# A nanobody against the molybdopterin synthase sulfur carrier subunit

The target was the molybdopterin synthase sulfur carrier subunit from Sphingobacteriaceae.

Target sequence: MITLEFFAGLKDYFPAVMSLEEIPNDIGSLRRYLRGQKPLASALLEQCRFAVDDTFIDEDYRPHHGDIVLVIPPSSGG

Starting nanobody, numbered sequentially along the chain: QVQLQESGGGLVQAGGSLRLSCAASGSVRVRGRVGWYRQAPGKQREFVAISILGYEDYAGSVKGRFTISRDNAKNTVYLQMNSLEPEDTAVYYCNVIRSSRYYWGQGTQVTVSA

In silico complex, binder last:
């Protein structure tokens, strides 16, 4: 299981905190899954970055059980 | 042992300012995702501000008036609150994620009088 946190405009589509029982193979797979769940958020999700702890992670990062993955939309100014 | 401790709360008149501090200790560090939340009597806790690796987000009701910041060397998170309104009255909590765990402080009371 992993936990996702969503911020700013992403909260129009997803809860602030969401759990996934099935761990995605990598962040690329996670992004595709989220787009499938909320297609109207696709453009926003394409621009999002992901982070674990104090590190931005890339598409190849493989999530681990217990990870809290931060889904960070593009900054508009802040 | 308390790992996050808020301070700087108090009573202030509307239009005033306060600076809240949240000191982290033990293994808790403020380098990653840090945030402020608040809870008024009889209401659910609500988001106020967050900082993640340079990214910042604010609740609409406080945007432009509140500023989150951190000092990694002092292991401390701050919330500068300007132009305070009575509706800002609440217990303010800091929150940190470290090593895939959530840490919460004990809270500091902020009361804004008309």
């Amino acid at each position: 299981m992993i936990t996702l946190e969503f911020f700013a405009g992403l909260k129009d589509y997803f809860p602030a905190v969401m759990s996934l029982e099935e761990i995605p193979n990598d962040i690329g797979s996670l992004r595709r899954y989220l787009r499938g769940q909320k297609p109207l958020a696709s453009a926003l999700l394409e621009q999002c970055r992901f982070a674990v702890d104090d590190t931005f992670i890339d598409e190849d990062y493989r999530p681990h059980h217990g990870d809290i993955v931060l889904v960070i939309p593009p900054s508009s100014g802040g | 042992q308390v790992q996050l401790q808020e301070s700087g709360g108090g009573l202030v008149q509307a239009g005033g300012s306060l600076r809240l501090s949240c000191a982290a200790s033990g293994s808790v560090r403020v380098r990653g995702r840090v945030g402020w939340y608040r809870q008024a009597p009889g209401k659910q806790r609500e988001f106020v501000a967050i900082s993640i690796l340079g990214y910042e987000d604010y609740a609409g009701s406080v945007k432009g008036r509140f500023t989150i910041s951190r000092d990694n060397a002092k292991n401390t998170v701050y919330l500068q609150m300007n132009s305070l309104e009575p509706e800002d009255t609440a217990v303010y909590y800091c929150n940190v994620i470290r090593s895939s765990r959530y840490y919460w402080g004990q809270g500091t009371q902020v009361t804004v009088s008309a």

All structures and binding outcomes here are computed predictions, and none was measured in an assay.

## Around the target's Ile72, Asp54 and Glu5

The Tyr55Asn mutant was predicted to engage the target more strongly than its parent (the best design so far, here the starting one). In CDR2, Tyr55 had lain against the target's Ile72, Pro73 and Ser75. Asparagine kept only Ile72, and the binder's Ser100 lost a backbone hydrogen bond to target Asp53. These losses do not explain the gain, though the bulky ring may have fitted poorly. Asn55 was carried forward.

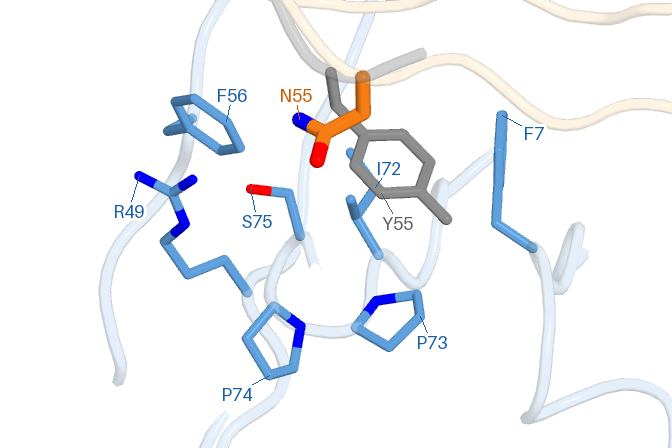
Tyr55Asn near target Ile72, Pro73 and Ser75, with the old side chain gray, the new one orange and target residues blue. Each close-up shows one of several predicted models, with close polar atoms joined by dashes; the text goes by what most predictions agree on, which may be fewer bonds.

Ser100Phe, in CDR3, seemed from the modelling to bind far less strongly than the parent. Serine had only grazed the target, whereas phenylalanine packed against its Val52 and Asp67, and binder Arg31 stopped packing on target Asp54. A large hydrophobic ring probably suited these acidic loops poorly.

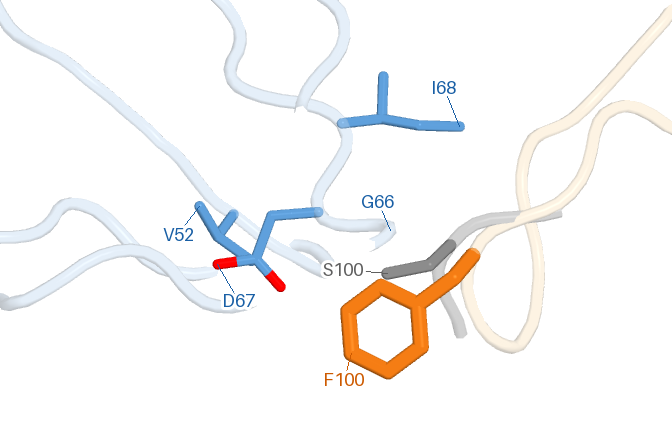
Ser100Phe with target Val52, Gly66, Asp67 and Ile68.

If tested, Leu53Val would be expected to come out far behind the parent. This CDR2 leucine had covered the target's Asp54, Thr55 and Phe56, but the shorter valine reached only Phe56. Binder Ser100 regained its hydrogen bond, which apparently could not make up for the lost reach.

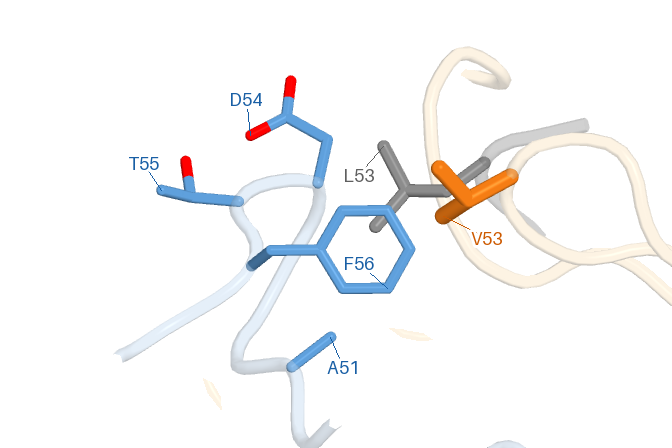
Leu53Val with target Asp54, Thr55 and Phe56.

For predicted binding, Tyr102His was very harmful. The CDR3 tyrosine had hydrogen-bonded to the target's Glu5 and rested on its Ile68. The mutant could not be placed reliably on the target, so its contacts are unknown. Plausibly the smaller histidine could not do both jobs.

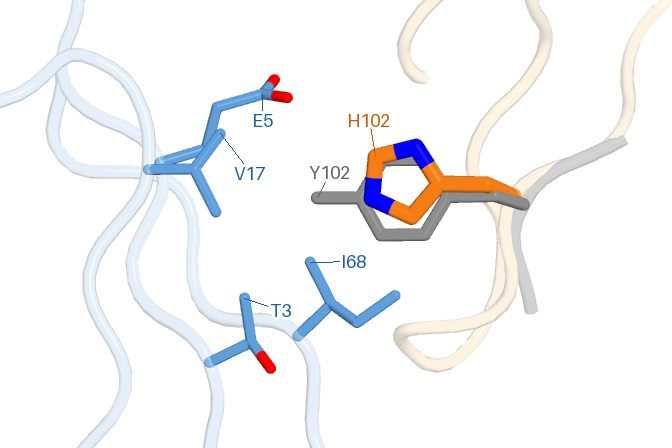
Tyr102His, laid onto the parent's pose, near target Glu5 and Ile68.

Leu53Tyr got an unfavorable prediction. Tyrosine hydrogen-bonded to the backbone of target Asp54 and packed on Asp54, Phe56 and Ile72, but no longer on Thr55. Elsewhere in the binder, Ser100's hydrogen bond returned, while Arg31 lost its packing on target Asp54 and Asn55 its packing on target Ile72. With valine also worse, leucine looked like the best size: long enough to reach without displacing neighbors.

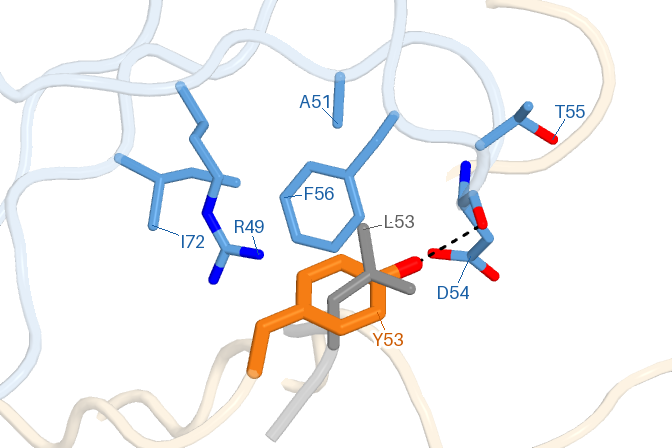
Leu53Tyr with target Asp54, Thr55, Phe56 and Ile72.

The Gly32Lys/Ile52Thr mutant was computed to engage the target far less strongly than the parent. In CDR1, lysine packed on target Asp54, which glycine had hardly reached. Binder Arg33 and Ser100 gained backbone hydrogen bonds, and Arg31 lost its packing. In CDR2, Ile52 had spanned the target's hydrophobic Phe7, Leu70 and Ile72, while threonine kept only Phe7. Uncovering that patch was a plausible cost, but neither change was tried alone.

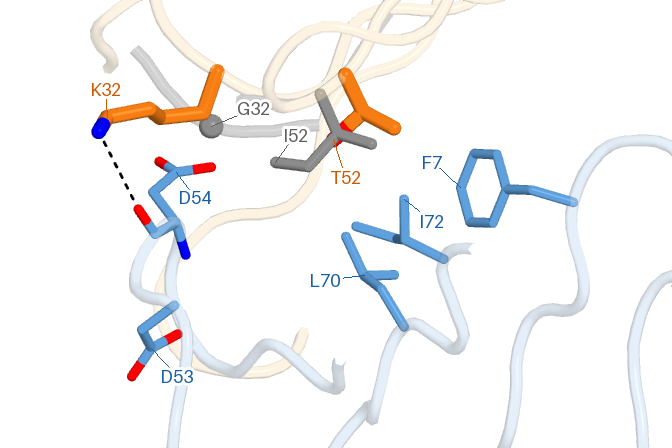
Gly32Lys/Ile52Thr with target Phe7, Asp54, Leu70 and Ile72.

Arg33Ser/Ile52Phe also appeared, by prediction, to bind far less strongly. Phenylalanine kept isoleucine's contacts and added the target's Ala51, Asp54 and Phe56. Serine, however, gave up Arg33's salt bridge to target Glu5 and its packing on Leu70. Binder Phe47 met target Lys11 and Ser100 regained its bond, but binder Arg31 and Leu53 stopped packing on Asp54. The missing charge, an oversized ring or both could have been responsible.

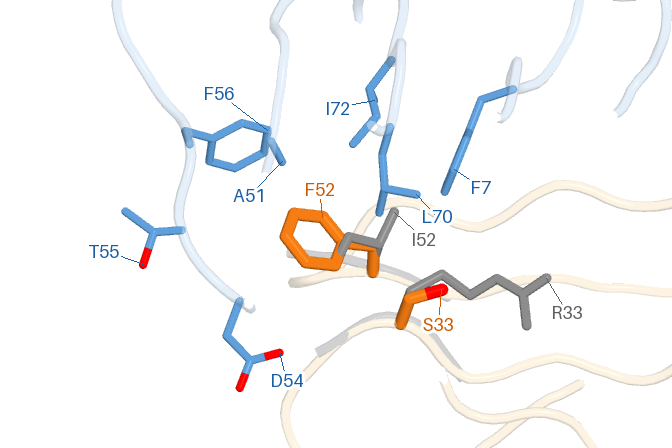
Arg33Ser/Ile52Phe with target Phe7, Ala51, Asp54, Phe56, Leu70 and Ile72.

## Around the target's Lys11 and Ile68

In an experiment, Asp57Gln would be expected to fall behind the parent. The CDR2 aspartate had packed on target Ala8, hydrogen-bonded to its backbone and formed a salt bridge with Lys11. Glutamine kept the backbone bond but lost the packing and offered Lys11 only a neutral hydrogen bond. This suggested that a short, charged side chain suited the spot.

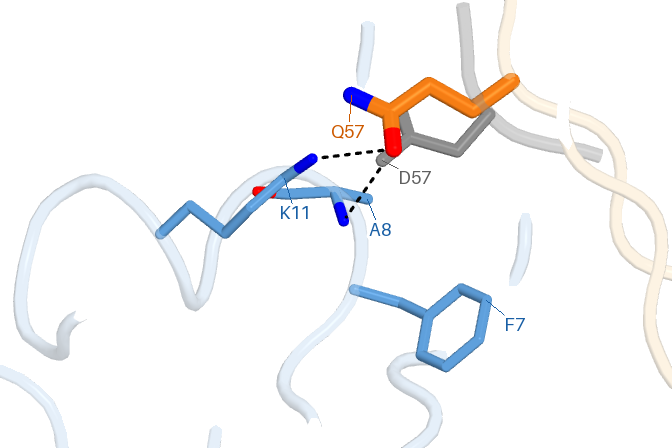
Asp57Gln with target Phe7, Ala8 and Lys11.

For modelled binding, Arg101Gln was essentially inconsequential. Both side chains at this CDR3 position merely brushed the target's Ile68, so there was presumably little to gain or lose. The parent kept its arginine.

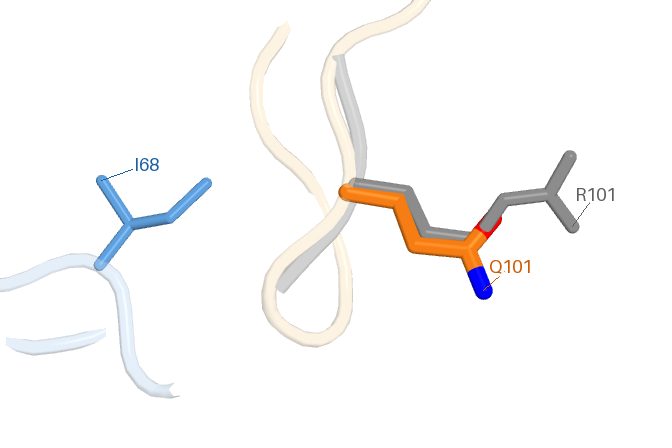
Arg101Gln beside target Ile68.

The prediction for Ile97Leu was favorable. This CDR3 isoleucine had packed on the target's Ile68 alone, while leucine reached Leu70 too. Moving the branch one carbon outward probably let it cover more of the hydrophobic strand. Binder Ser100's bond to target Asp53 also returned, though it had done so in losing mutants as well. Leu97 joined Asn55 in the parent.

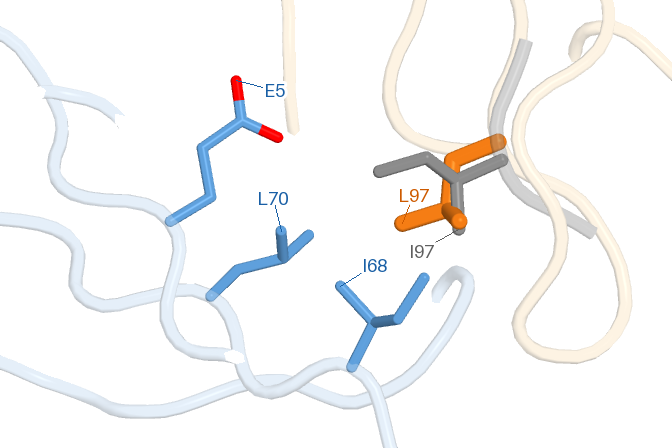
Ile97Leu with target Glu5, Ile68 and Leu70.

The Tyr102Asp mutant was modelled as engaging the target far less strongly than this parent. Tyrosine's hydrogen bond to target Glu5 and its packing on Glu5 and Ile68 gave way to a negative charge close to Glu5, which was likely repulsive. Binder Arg33 shifted from target Leu70 to Phe7, and binder Asn55 and Asp57 lost touch with Phe7.

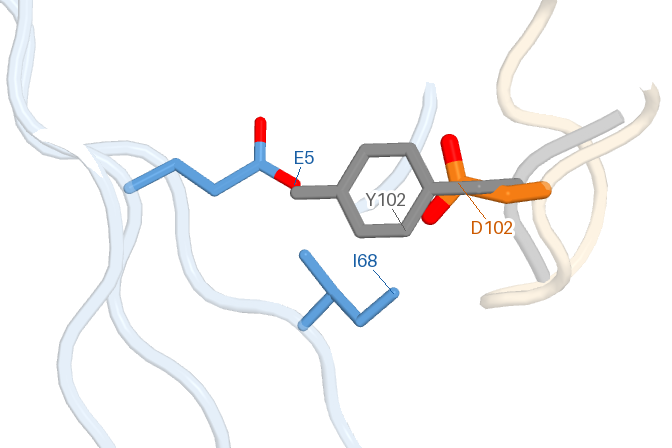
Tyr102Asp with target Glu5 and Ile68.

Asp57Glu/Tyr102Trp seemed, in the prediction, to bind less strongly than the parent. Glutamate preserved the interactions with target Ala8 and Lys11 but not the packing on Phe7, a contact that binder Asn55 also lost and Arg33 gained. Tryptophan still lay on target Glu5 and Ile68, without the hydrogen bond. That missing bond was a reasonable suspect, although the two changes were not separated.

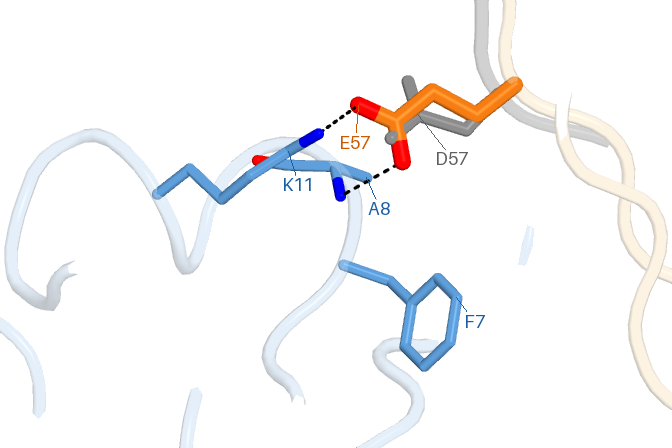
Asp57Glu, from the double mutant, with target Phe7, Ala8 and Lys11.

If made, Gly32Asn/Leu97Val should finish far behind the parent, according to the calculation. No dependable model of the complex emerged. Valine may have been too short to replace Leu97 on the target's Ile68 and Leu70, or asparagine may have disturbed CDR1 near target Asp53 and Asp54. Both mutants that replaced Gly32 fared badly, but each carried a second change.

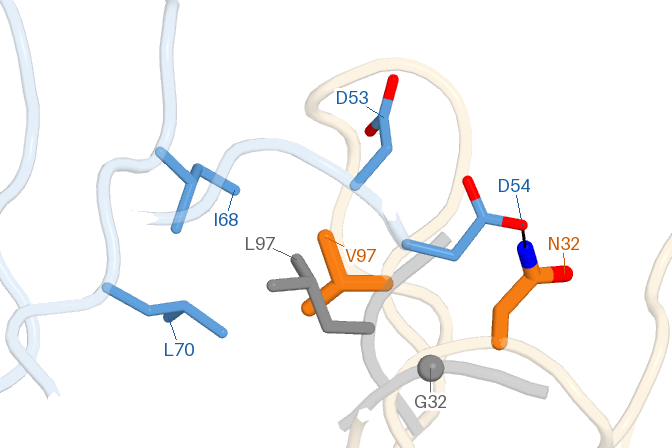
Gly32Asn/Leu97Val with target Asp53, Asp54, Ile68 and Leu70.

## Around the target's Phe7 and Ala8

For predicted binding, Asn55Leu/Arg98Tyr was beneficial. Leucine packed on target Phe7 and Ile72, as asparagine had in the parent, but offered a nonpolar surface to these nonpolar partners. In CDR3, tyrosine only skimmed target Asp53, like the arginine it replaced.

Elsewhere, binder Arg31 gained a salt bridge to target Asp54, Arg33 moved from target Leu70 to Phe7, Leu53 took over from Ile52 on target Ile72, and Asp57 came off target Phe7. A medium hydrophobic residue at 55 would fit both this result and the earlier gain from removing tyrosine, but neither change can be credited alone. Both were carried forward.

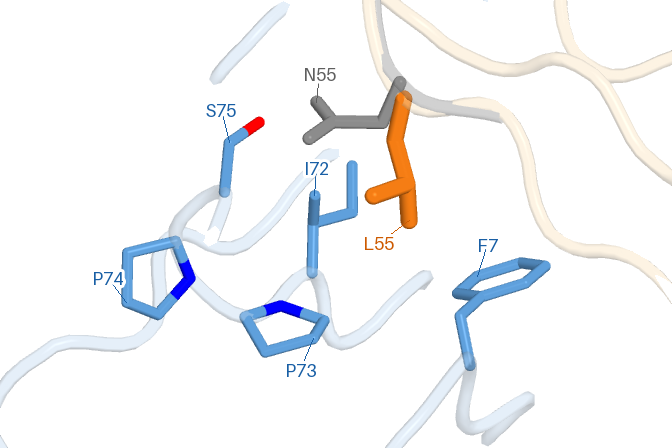
Asn55Leu, from the double mutant, with target Phe7, Ile72 and Pro73.

Asp57Trp/Tyr102Val drew a strongly unfavorable prediction. Tryptophan spread over the target's Phe7, Ala8, Ile72 and Pro73, but lost aspartate's hydrogen bond to Ala8 and salt bridge to Lys11. Binder Ile52 and Leu55 came off target Phe7, and Leu53 off Ile72. Valine scarcely reached target Glu5 and Ile68, so polar anchors were lost at both positions.

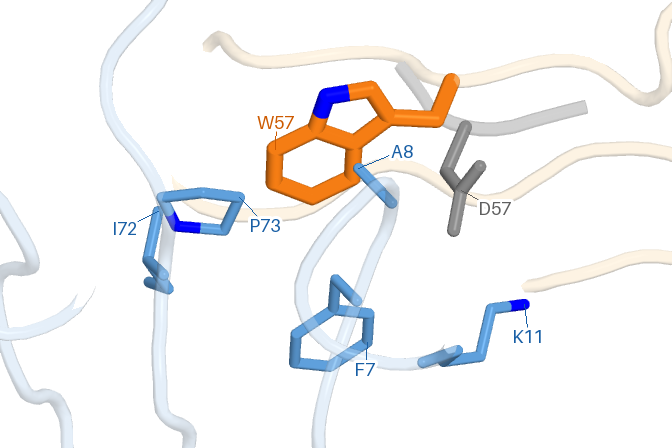
Asp57Trp, from the double mutant, with target Phe7, Ala8, Lys11, Ile72 and Pro73.

The single Asp57Trp mutant was predicted to engage the target less strongly than the parent. Tryptophan made the same trade, and the same CDR2 neighbors lost their contacts, so its broad packing apparently did not repay what it displaced. The drop was smaller with Tyr102 intact, which implicated Tyr102Val in the double mutant's extra loss.

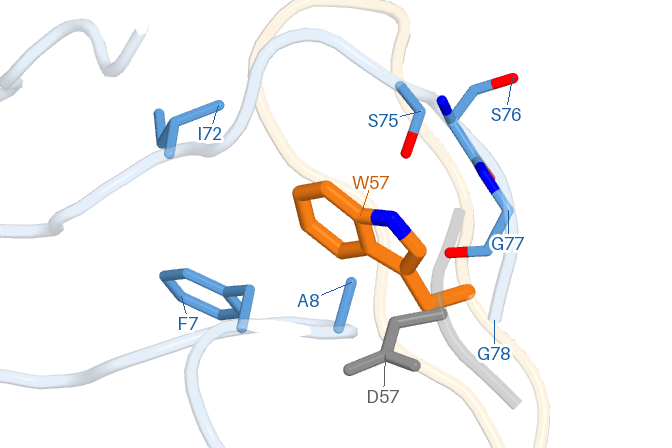
Asp57Trp with target Phe7, Ala8 and Ile72.

## The interface as a whole

The best design carried Tyr55Leu/Ile97Leu/Arg98Tyr. It was predicted to bind far better than the starting nanobody, with a confidently modelled interface.

Final sequence: QVQLQESGGGLVQAGGSLRLSCAASGSVRVRGRVGWYRQAPGKQREFVAISILGLEDYAGSVKGRFTISRDNAKNTVYLQMNSLEPEDTAVYYCNVLYSSRYYWGQGTQVTVSA

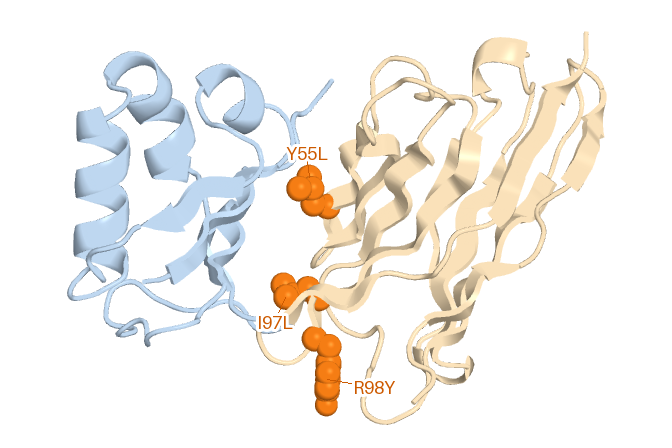
The final complex, with the target pale blue, the binder pale orange and side chains that differ from the start as orange spheres.

The predictions favored medium aliphatic side chains over the target's Phe7, Ile68, Leu70, Ile72 and Phe56. The binder supplied them through Ile50, Ile52, Leu53, Leu55 and Leu97. Fit appeared to matter more than added contact, since aromatic rings at 53, 57 and 100 all found new partners yet lowered predicted binding.

Around that core, they favored matched polar partners. Binder Asp57 served the target's Lys11 and Ala8 backbone, and Tyr102 bonded to target Glu5 while covering Ile68. Binder Arg31 and Arg33 paired with target Asp54 and Glu5, and Ser99 and Ser100 made backbone hydrogen bonds to target Asp53, though most of these were never probed alone. Binder position 101 tolerated glutamine.

The predictions argued against shortening Leu53, adding bulk at 100, removing Asp57's charge or replacing Tyr102, whether with a smaller side chain or with an acid facing the target's Glu5. Changes at binder positions 32, 33 and 52 also call for caution, although that evidence came only from double mutants.